Target, a DUF1064 domain-containing protein from Oscillatoriales: MMINKYHAKGQYYDGHYFGSTLEAKVYHLLKKYDDRLLVHPQLTLVNGKKPWRPITWKPDFYSPVFNQYIEVKGALTTEFKFKMQLINYLNPGMIEDIWFVTRNRSYRWQGIYLMNIDEFQRHLKTQEFKVNRRTSTREKSTL

Starting binder, a 72-residue minibinder: NFVVSPELEELMKNHPPIQEDIYEALGIAVMKQGGSEEAFKRIQELFKEILKTSKSDDEVINRIIQLLKELN

Predicted complex (target, then binder):
Amino acid sequence: MMINKYHAKGQYYDGHYFGSTLEAKVYHLLKKYDDRLLVHPQLTLVNGKKPWRPITWKPDFYSPVFNQYIEVKGALTTEFKFKMQLINYLNPGMIEDIWFVTRNRSYRWQGIYLMNIDEFQRHLKTQEFKVNRRTSTREKSTL
Amino acid sequence: NFVVSPELEELMKNHPPIQEDIYEALGIAVMKQGGSEEAFKRIQELFKEILKTSKSDDEVINRIIQLLKELN
Repeated sequence: MMINKYHAKGQYYDGHYFGSTLEAKVYHLLKKYDDRLLVHPQLTLVNGKKPWRPITWKPDFYSPVFNQYIEVKGALTTEFKFKMQLINYLNPGMIEDIWFVTRNRSYRWQGIYLMNIDEFQRHLKTQEFKVNRRTSTREKSTL
Repeated sequence: NFVVSPELEELMKNHPPIQEDIYEALGIAVMKQGGSEEAFKRIQELFKEILKTSKSDDEVINRIIQLLKELN
């Protein structure tokens, strides 16, 4: 839609460029929970071997606190669909290591659940309790 | 270095949103088949057929993924 060309497309926060307002919002939500958040990490899905270059993927974020990648998608594009199907083919189960965030309403596509921003915010609170409980259990034996 | 045939390259250009992903999938398929020049030629022909006979980007994707699942 041509109208969306004039929305603020890029934003800088903490030295990072975010290509959309949704991505910037997700950054701010995640930073509340994780000071070590990685922005635009690159993963190698298949190591390269001559003449073939490595196959890589750059999710929007990785959170060490949650041990999760985060992919922000305003629209379900054909290239996103293909990349996710390749990822699932190459590493079955990796989709479970990714949280997907979308703009307006939450929906499901081929086993992938995309959370709108309000649901994602609630999701982070729930996941924080799970992480804190796991850490508390691990530390019980320090005595 | 393996060079994609001119016909396959032209067919891939008809699918601009997924063109790079098609190339990546080609590499995966060739490596699954041993990475030889013979495997490359054979896999290229399979991809050409998919691209010539598919009616949409979604059909291309589905058929390529199915092909990958069928290769050993």

The site on the target includes a helical face (Thr78, Glu79, Lys81, Phe82, Lys83, Gln85, Leu86, Tyr89 and Leu90), strand residues Val46, Ile55 and Thr56, and loop residues Asn47, Lys49, Pro51 and Trp52. All structures and binding effects here are computed predictions, with no experimental measurements behind them. Each variant makes one substitution in the parent sequence, meaning the best binder so far.

## Variant 1: Tyr23

Can I order p.Tyr23Lys, in binder helix 2, without worrying about losing binding?

Result: No, binding is predicted to drop. Tyr23 rests against target Trp52, whereas lysine finds no lasting partner, and binder Asp57 also loses contact with target Thr78. A flexible, charged chain is probably a poor replacement for an aromatic ring beside tryptophan. Tyr23 stays.

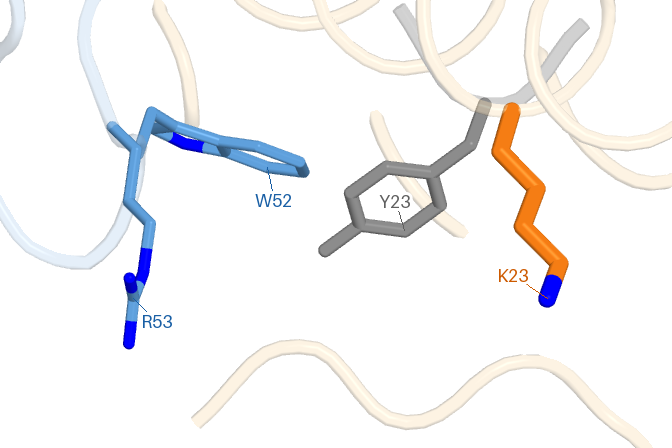
Binder p.Tyr23Lys, with the old side chain in gray, the new one in orange, and target Trp52 and Arg53 in blue. Throughout, dashed lines are the polar contacts of just the one model drawn; the text goes by what most predictions agree on, which may be fewer bonds.

## Variant 2: Ile18

If you tried p.Ile18Glu in a binder loop, what outcome for binding would you anticipate?

Result: A large predicted decline. Ile18 lies against target Thr78 and Phe82, but with glutamate the binder cannot be placed reliably, so there are no new contacts to read. The cost of burying a carboxylate against phenylalanine is a plausible cause. Ile18 is kept.

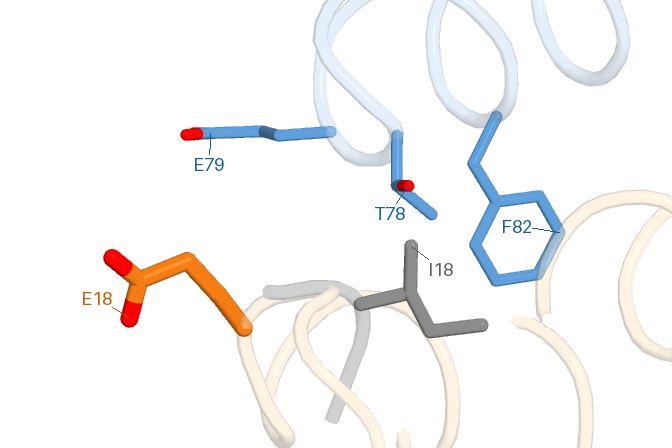
Binder p.Ile18Glu with target Thr78, Glu79 and Phe82.

## Variant 3: Phe2

Is binding to the target preserved with p.Phe2Leu, in the binder's N-terminal loop?

Result: Yes, predicted binding is essentially preserved. Leucine meets target Pro51 and Trp52 just as phenylalanine does, suggesting that a nonpolar side chain serves here with or without a ring. With no gain, the parent sequence keeps Phe2.

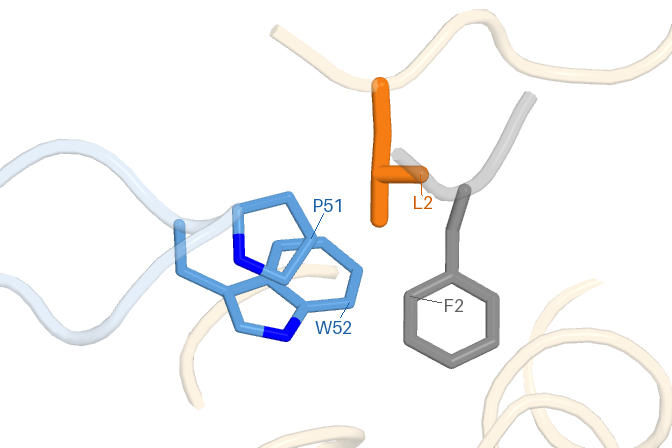
Binder p.Phe2Leu with target Pro51 and Trp52.

## Variant 4: Asp21

How does p.Asp21Thr, in binder helix 2, stack up against the parent sequence on binding?

Result: Ahead of it, by prediction. Threonine keeps aspartate's contact with target Phe82 but gives up its salt bridge to target Lys83. Binder Ala25 now meets target Phe82 and Leu86, and binder Met31 reaches target Val46. Meanwhile, binder Asp57 loses its packing against target Thr78, and binder Asp58 its salt bridge to target Lys81.

Removing a charge beside a hydrophobic patch may let helix 2 settle closer, outweighing the lost ion pairs. This variant becomes the parent sequence.

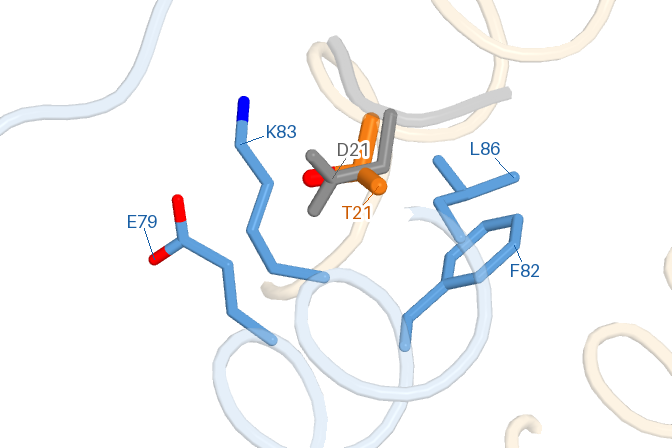
Binder p.Asp21Thr with target Glu79, Phe82, Lys83 and Leu86.

## Variant 5: Asp57

If p.Asp57Phe were made in helix 4, would the binder lose grip on the target?

Result: Yes, its modelled grip loosens. Asp57 only grazes target Thr78 in the parent sequence. Phenylalanine makes fuller contact there, but binder Ala25 loses target Phe82. The ring may gain contact at the rim at the expense of more useful central packing. Asp57 remains.

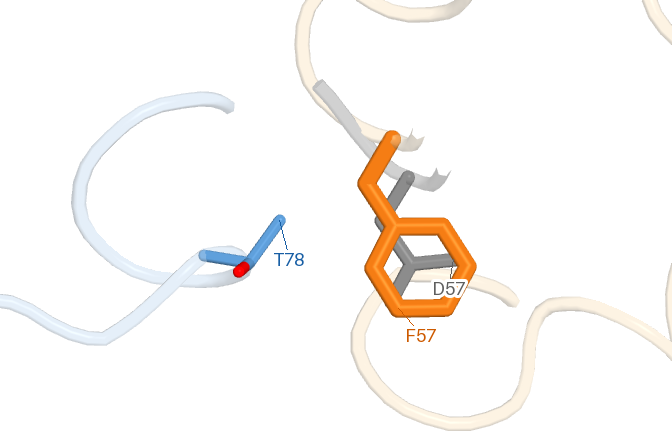
Binder p.Asp57Phe with target Thr78.

## Variant 6: Asn1

Can I order p.Asn1Gln, at the binder's N-terminus, without putting binding at risk?

Result: Yes, binding is expected to hold steady. Both amide side chains merely brush target Pro51, so the extra methylene group seems to have little to act on. The parent sequence is unchanged.

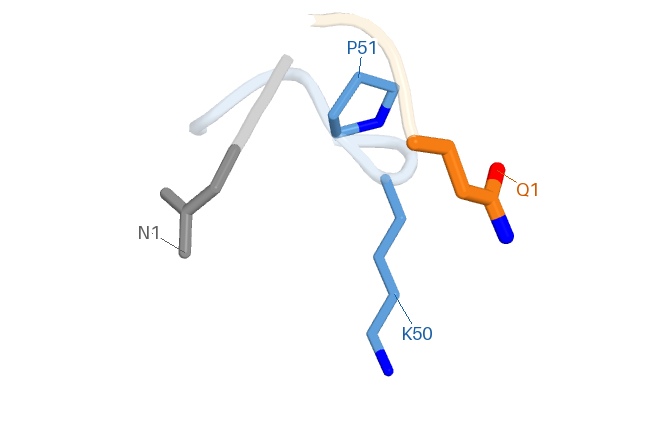
Binder p.Asn1Gln with target Lys50 and Pro51, the old binder superimposed on the new pose.

## Variant 7: Ile61

If you tried p.Ile61Tyr in binder helix 4, what would you anticipate for binding?

Result: Essentially no predicted change. Ile61 contacts target Phe82, and tyrosine extends this to target Thr78, Lys81 and Gln85. Binder Ile18 gains target Glu79, while target Thr78 picks up packing from binder Asp57 and a hydrogen bond from binder Asp58. Binder Met31, however, loses target Val46.

The contacts alone do not explain why the wider footprint brings no benefit, although polar groups at the rim often just exchange water for a comparable partner. Ile61 stays.

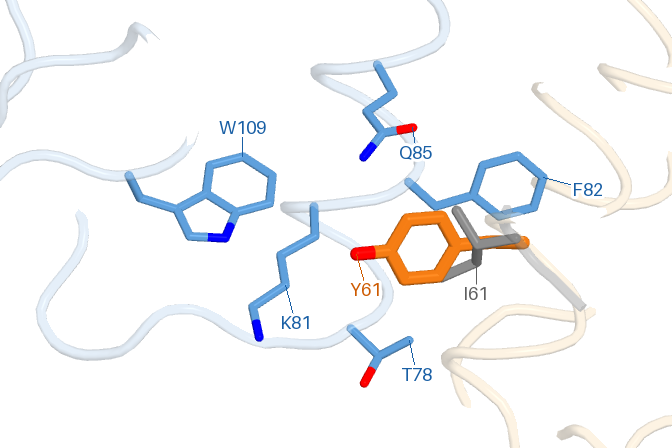
Binder p.Ile61Tyr with target Thr78, Lys81, Phe82, Gln85 and Trp109.

## Variant 8: Ala25

Is binding preserved with p.Ala25Met, in binder helix 2?

Result: No, predicted binding is greatly reduced. The alanine methyl group fits against target Phe82 and Leu86, and the methionine variant yields no dependable bound arrangement. There is probably too little room for a longer side chain, however hydrophobic. Ala25 is retained.

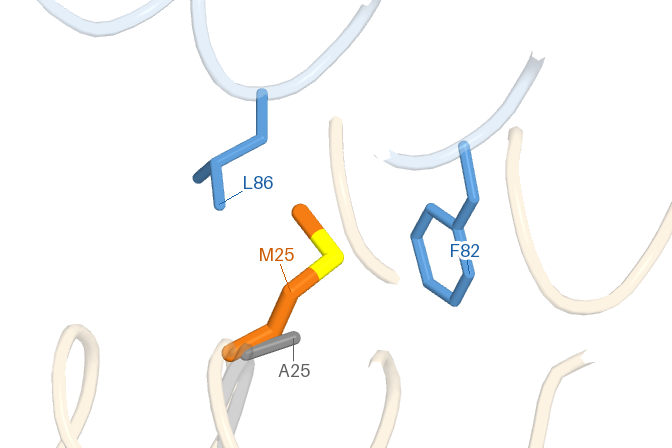
Binder p.Ala25Met with target Phe82 and Leu86.

## Variant 9: Phe40

How does p.Phe40Ile, in binder helix 3, compare with the parent sequence on binding?

Result: Roughly level in the prediction. Phe40 leans on target Trp52, while isoleucine makes no consistent target contact. Elsewhere, binder Thr21 gains target Leu86. The ring's contact with tryptophan thus appears dispensable, or easily offset. The substitution is not carried forward.

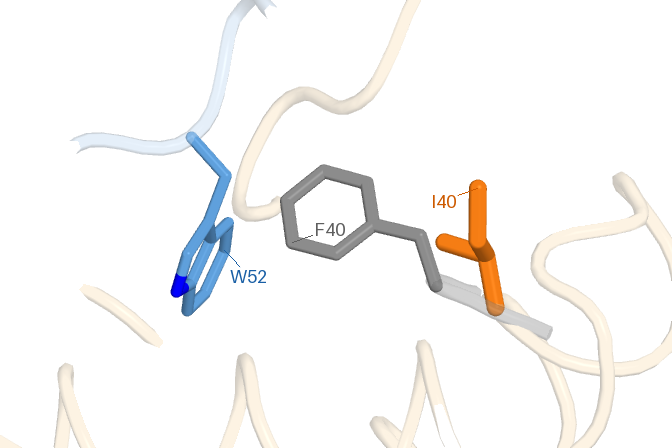
Binder p.Phe40Ile with target Trp52.

## Variant 10: Ile22

If p.Ile22Arg were made in helix 2, would the binder lose its grip?

Result: Yes, its grip is predicted to loosen sharply. Ile22 scarcely reaches target Phe82, and arginine contacts it more fully. Binder Thr21 gains a hydrogen bond to target Glu79, and binder Asp57 and Asp58 recover their contacts with target Thr78 and Lys81. But binder Ala25 loses target Phe82 and Leu86, and binder Met31 loses target Val46.

This largely reverses the rearrangement seen with p.Asp21Thr, suggesting that the long, charged side chain lifts helix 2 off the hydrophobic surface. Ile22 stays.

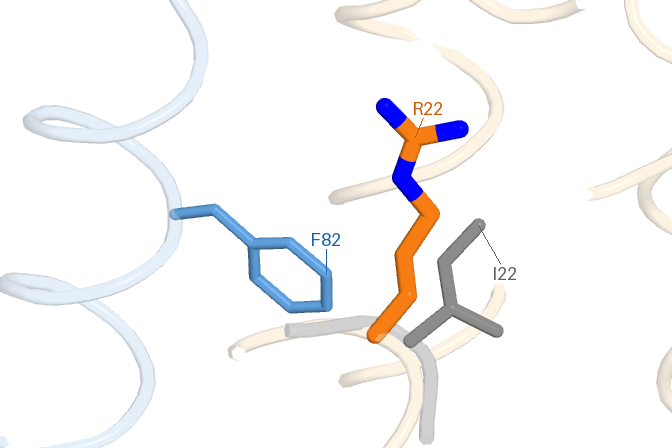
Binder p.Ile22Arg with target Phe82.

## Variant 11: Gly27

Can I order p.Gly27Ile, in binder helix 2, without worrying about weaker binding?

Result: Yes, binding is predicted to improve. Glycine offers target Trp52 almost no surface, whereas isoleucine sits against it. Binder Phe40 loses its contact with that tryptophan, and binder Asp58 regains its salt bridge to target Lys81.

The new side chain probably fills a gap beside the indole ring, and replacing flexible glycine may also steady the helix. The parent sequence now carries both Thr21 and Ile27.

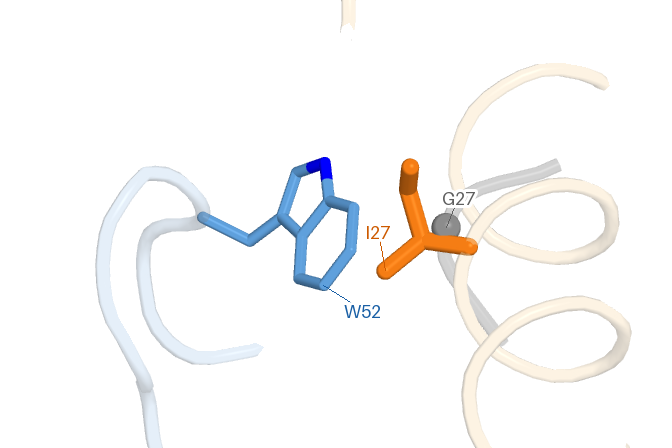
Binder p.Gly27Ile with target Trp52.

## Variant 12: Leu68

What outcome for binding would you anticipate from p.Leu68Ser, in binder helix 4?

Result: A steep decline in computed binding. Serine, like leucine, contacts target Tyr89 and hydrogen-bonds to it through the backbone, and binder Phe40 even regains target Trp52. These contacts do not account for the loss. Leucine may supply hydrophobic bulk that supports the binder's own fold, which small, polar serine cannot. Leu68 is kept.

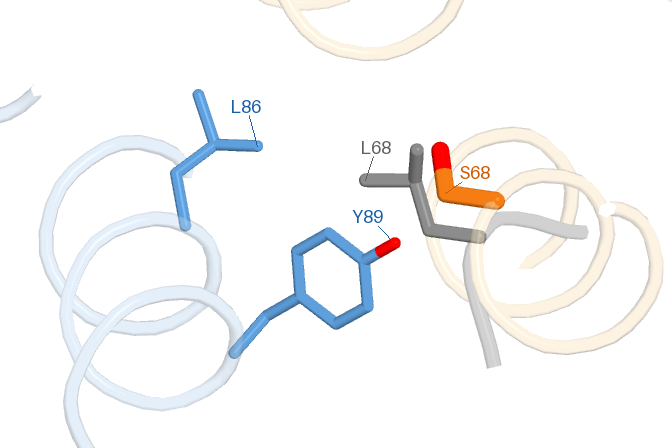
Binder p.Leu68Ser with target Leu86 and Tyr89.

## Variant 13: Thr21 to Asn

Is binding preserved with p.Thr21Asn, in binder helix 2?

Result: Yes, it is essentially preserved in the model. In the current parent sequence Thr21 touches target Phe82 and Leu86, and asparagine keeps only Phe82. Binder Ala25 loses target Phe82 and binder Ile28 loses target Leu86, while binder Phe40 regains target Trp52.

Asparagine resembles an uncharged aspartate, so its parity with threonine supports the idea that charge is the drawback of Asp21. Thr21 stays.

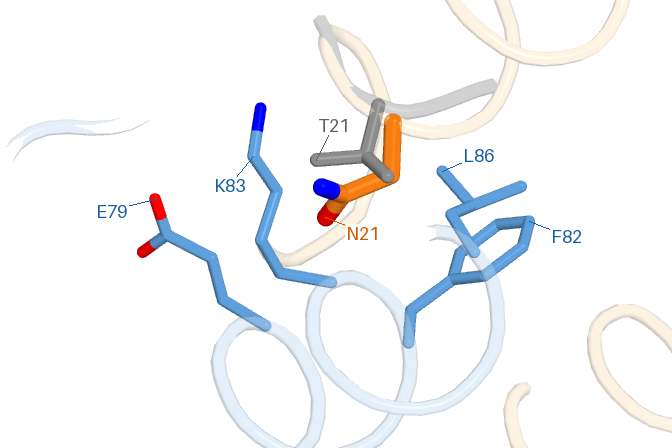
Binder p.Thr21Asn with target Glu79, Phe82, Lys83 and Leu86.

## Variant 14: Thr21 to Trp

How does the p.Thr21Trp variant stack up against the parent sequence?

Result: Behind it in predicted binding. Tryptophan keeps threonine's contacts with target Phe82 and Leu86 and adds target Glu79 and Lys83. However, binder Glu24 loses its salt bridge to target Lys83, and binder Ile28 parts from target Leu86 and Tyr89. The rigid, bulky ring seems to displace its neighbours' interactions. The variant is set aside.

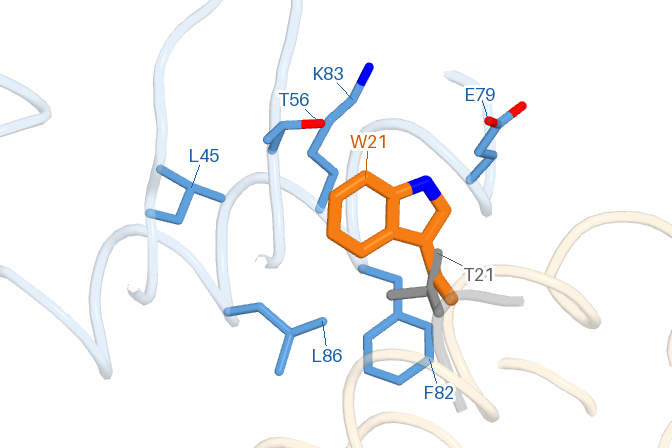
Binder p.Thr21Trp with target Leu45, Thr56, Glu79, Phe82, Lys83 and Leu86.

## Variant 15: Ile22 to Val

If p.Ile22Val were made in helix 2, would the binder lose grip on the target?

Result: No, its predicted grip stays about the same. Valine rests against target Phe82, which isoleucine only skims, while binder Ala25 loses target Phe82 and binder Ile28 loses target Tyr89. Given the result with arginine, this position appears to suit a compact, nonpolar side chain. Ile22 remains.

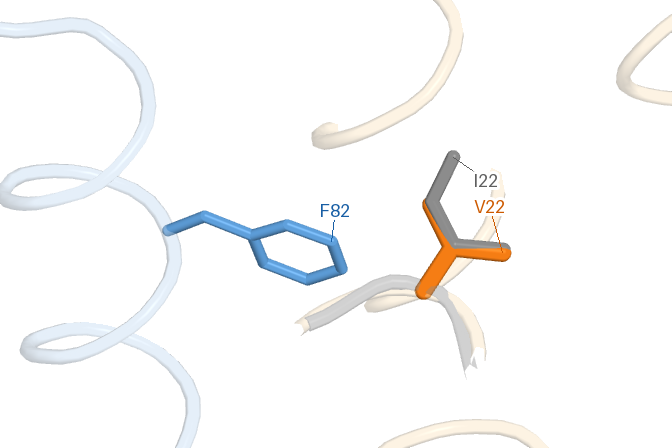
Binder p.Ile22Val with target Phe82.

## Variant 16: Thr21 to Met

Can I order the binder with p.Thr21Met and expect to keep its binding?

Result: Yes, computed binding holds steady. Methionine retains target Phe82 and trades target Leu86 for Glu79 and Lys83. Binder Ala25 and Ile65 lose target Phe82, and binder Ile28 loses target Tyr89.

Unlike tryptophan, methionine leaves the salt bridge from binder Glu24 intact, perhaps because its flexible chain can bend out of the way. The parent sequence keeps Thr21.

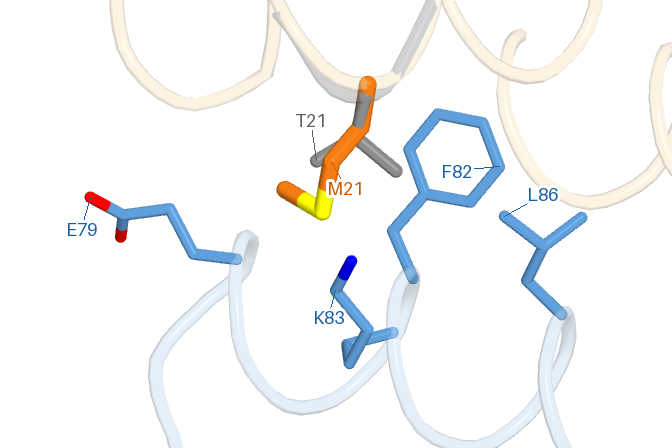
Binder p.Thr21Met with target Glu79, Phe82, Lys83 and Leu86.

## Variant 17: Val30

If you tried p.Val30Ala in binder helix 2, what effect on binding would you expect?

Result: Essentially no change is predicted. Alanine still reaches target Trp52, as valine does, and binder Phe40 returns to that ring. Surrounding side chains may make up for the lost bulk. Val30 is retained.

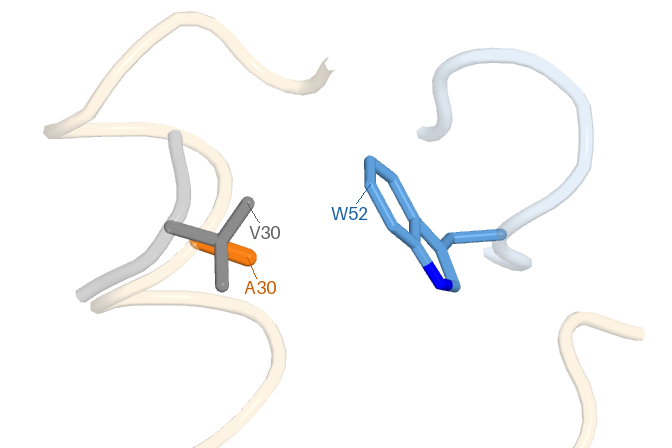
Binder p.Val30Ala with target Trp52.

## Variant 18: Ile27

Is binding to the target preserved with p.Ile27Val, in binder helix 2?

Result: Yes, modelled binding is essentially preserved. Valine maintains isoleucine's contact with target Trp52 and also meets target Ile55. Either branched side chain seems able to provide the nonpolar surface that glycine lacks. Ile27 stays.

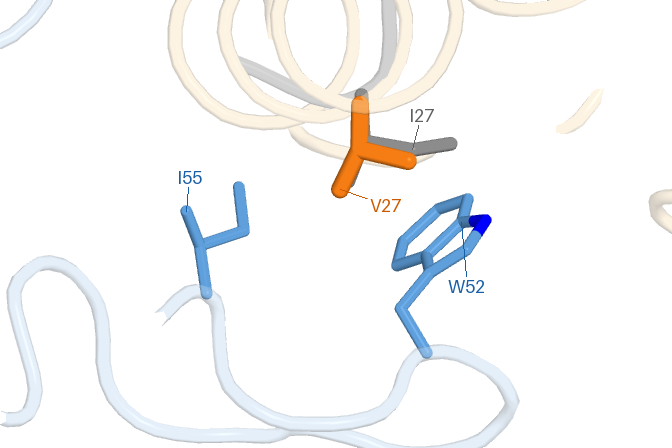
Binder p.Ile27Val with target Trp52 and Ile55.

## The resulting binder

The best design carries p.Asp21Thr and p.Gly27Ile. It is predicted to bind far better than the starting binder, and its interface is modelled with confidence.

Final sequence: NFVVSPELEELMKNHPPIQETIYEALIIAVMKQGGSEEAFKRIQELFKEILKTSKSDDEVINRIIQLLKELN

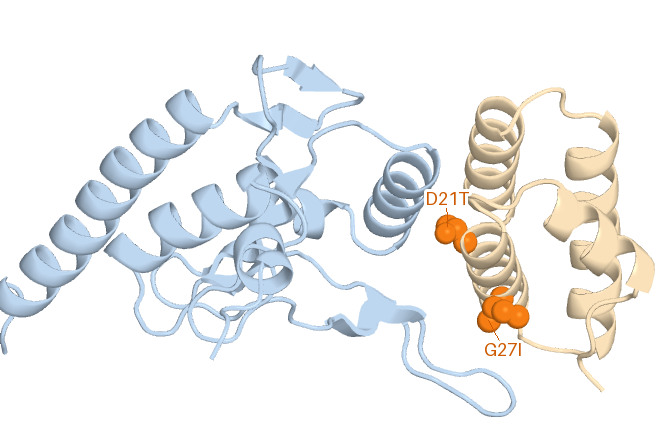
The whole final complex, with the target in pale blue, the binder in pale orange, and the substituted binder side chains Thr21 and Ile27 as orange spheres.

## What this target wants

The predictions favor a close, mostly nonpolar fit over target Phe82, Leu86 and Tyr89. Binder Ile18, Thr21, Ala25, Ile28, Ile61, Ile64, Ile65 and Leu68 cover this face, flanked by salt bridges from binder Glu24 and Asp58 to target Lys83 and Lys81, respectively. The favored binder side chains are hydrophobic at 18 and 68, small at 25, and compact and nonpolar at 22. Position 21 does best uncharged and smaller than tryptophan, with threonine, asparagine and methionine about equal.

Around target Trp52, the predictions favor keeping binder Tyr23 and placing isoleucine or valine at binder position 27. Binder positions 2, 30 and 40 each tolerate a smaller nonpolar residue.

The changes to avoid in the binder are charged residues like those tried at 18, 21, 22 and 23, added bulk at 25, tryptophan at 21, phenylalanine at 57 and serine at 68. Extra contacts alone do not ensure better predicted binding, so judge each substitution also by what it does to its neighbours' packing.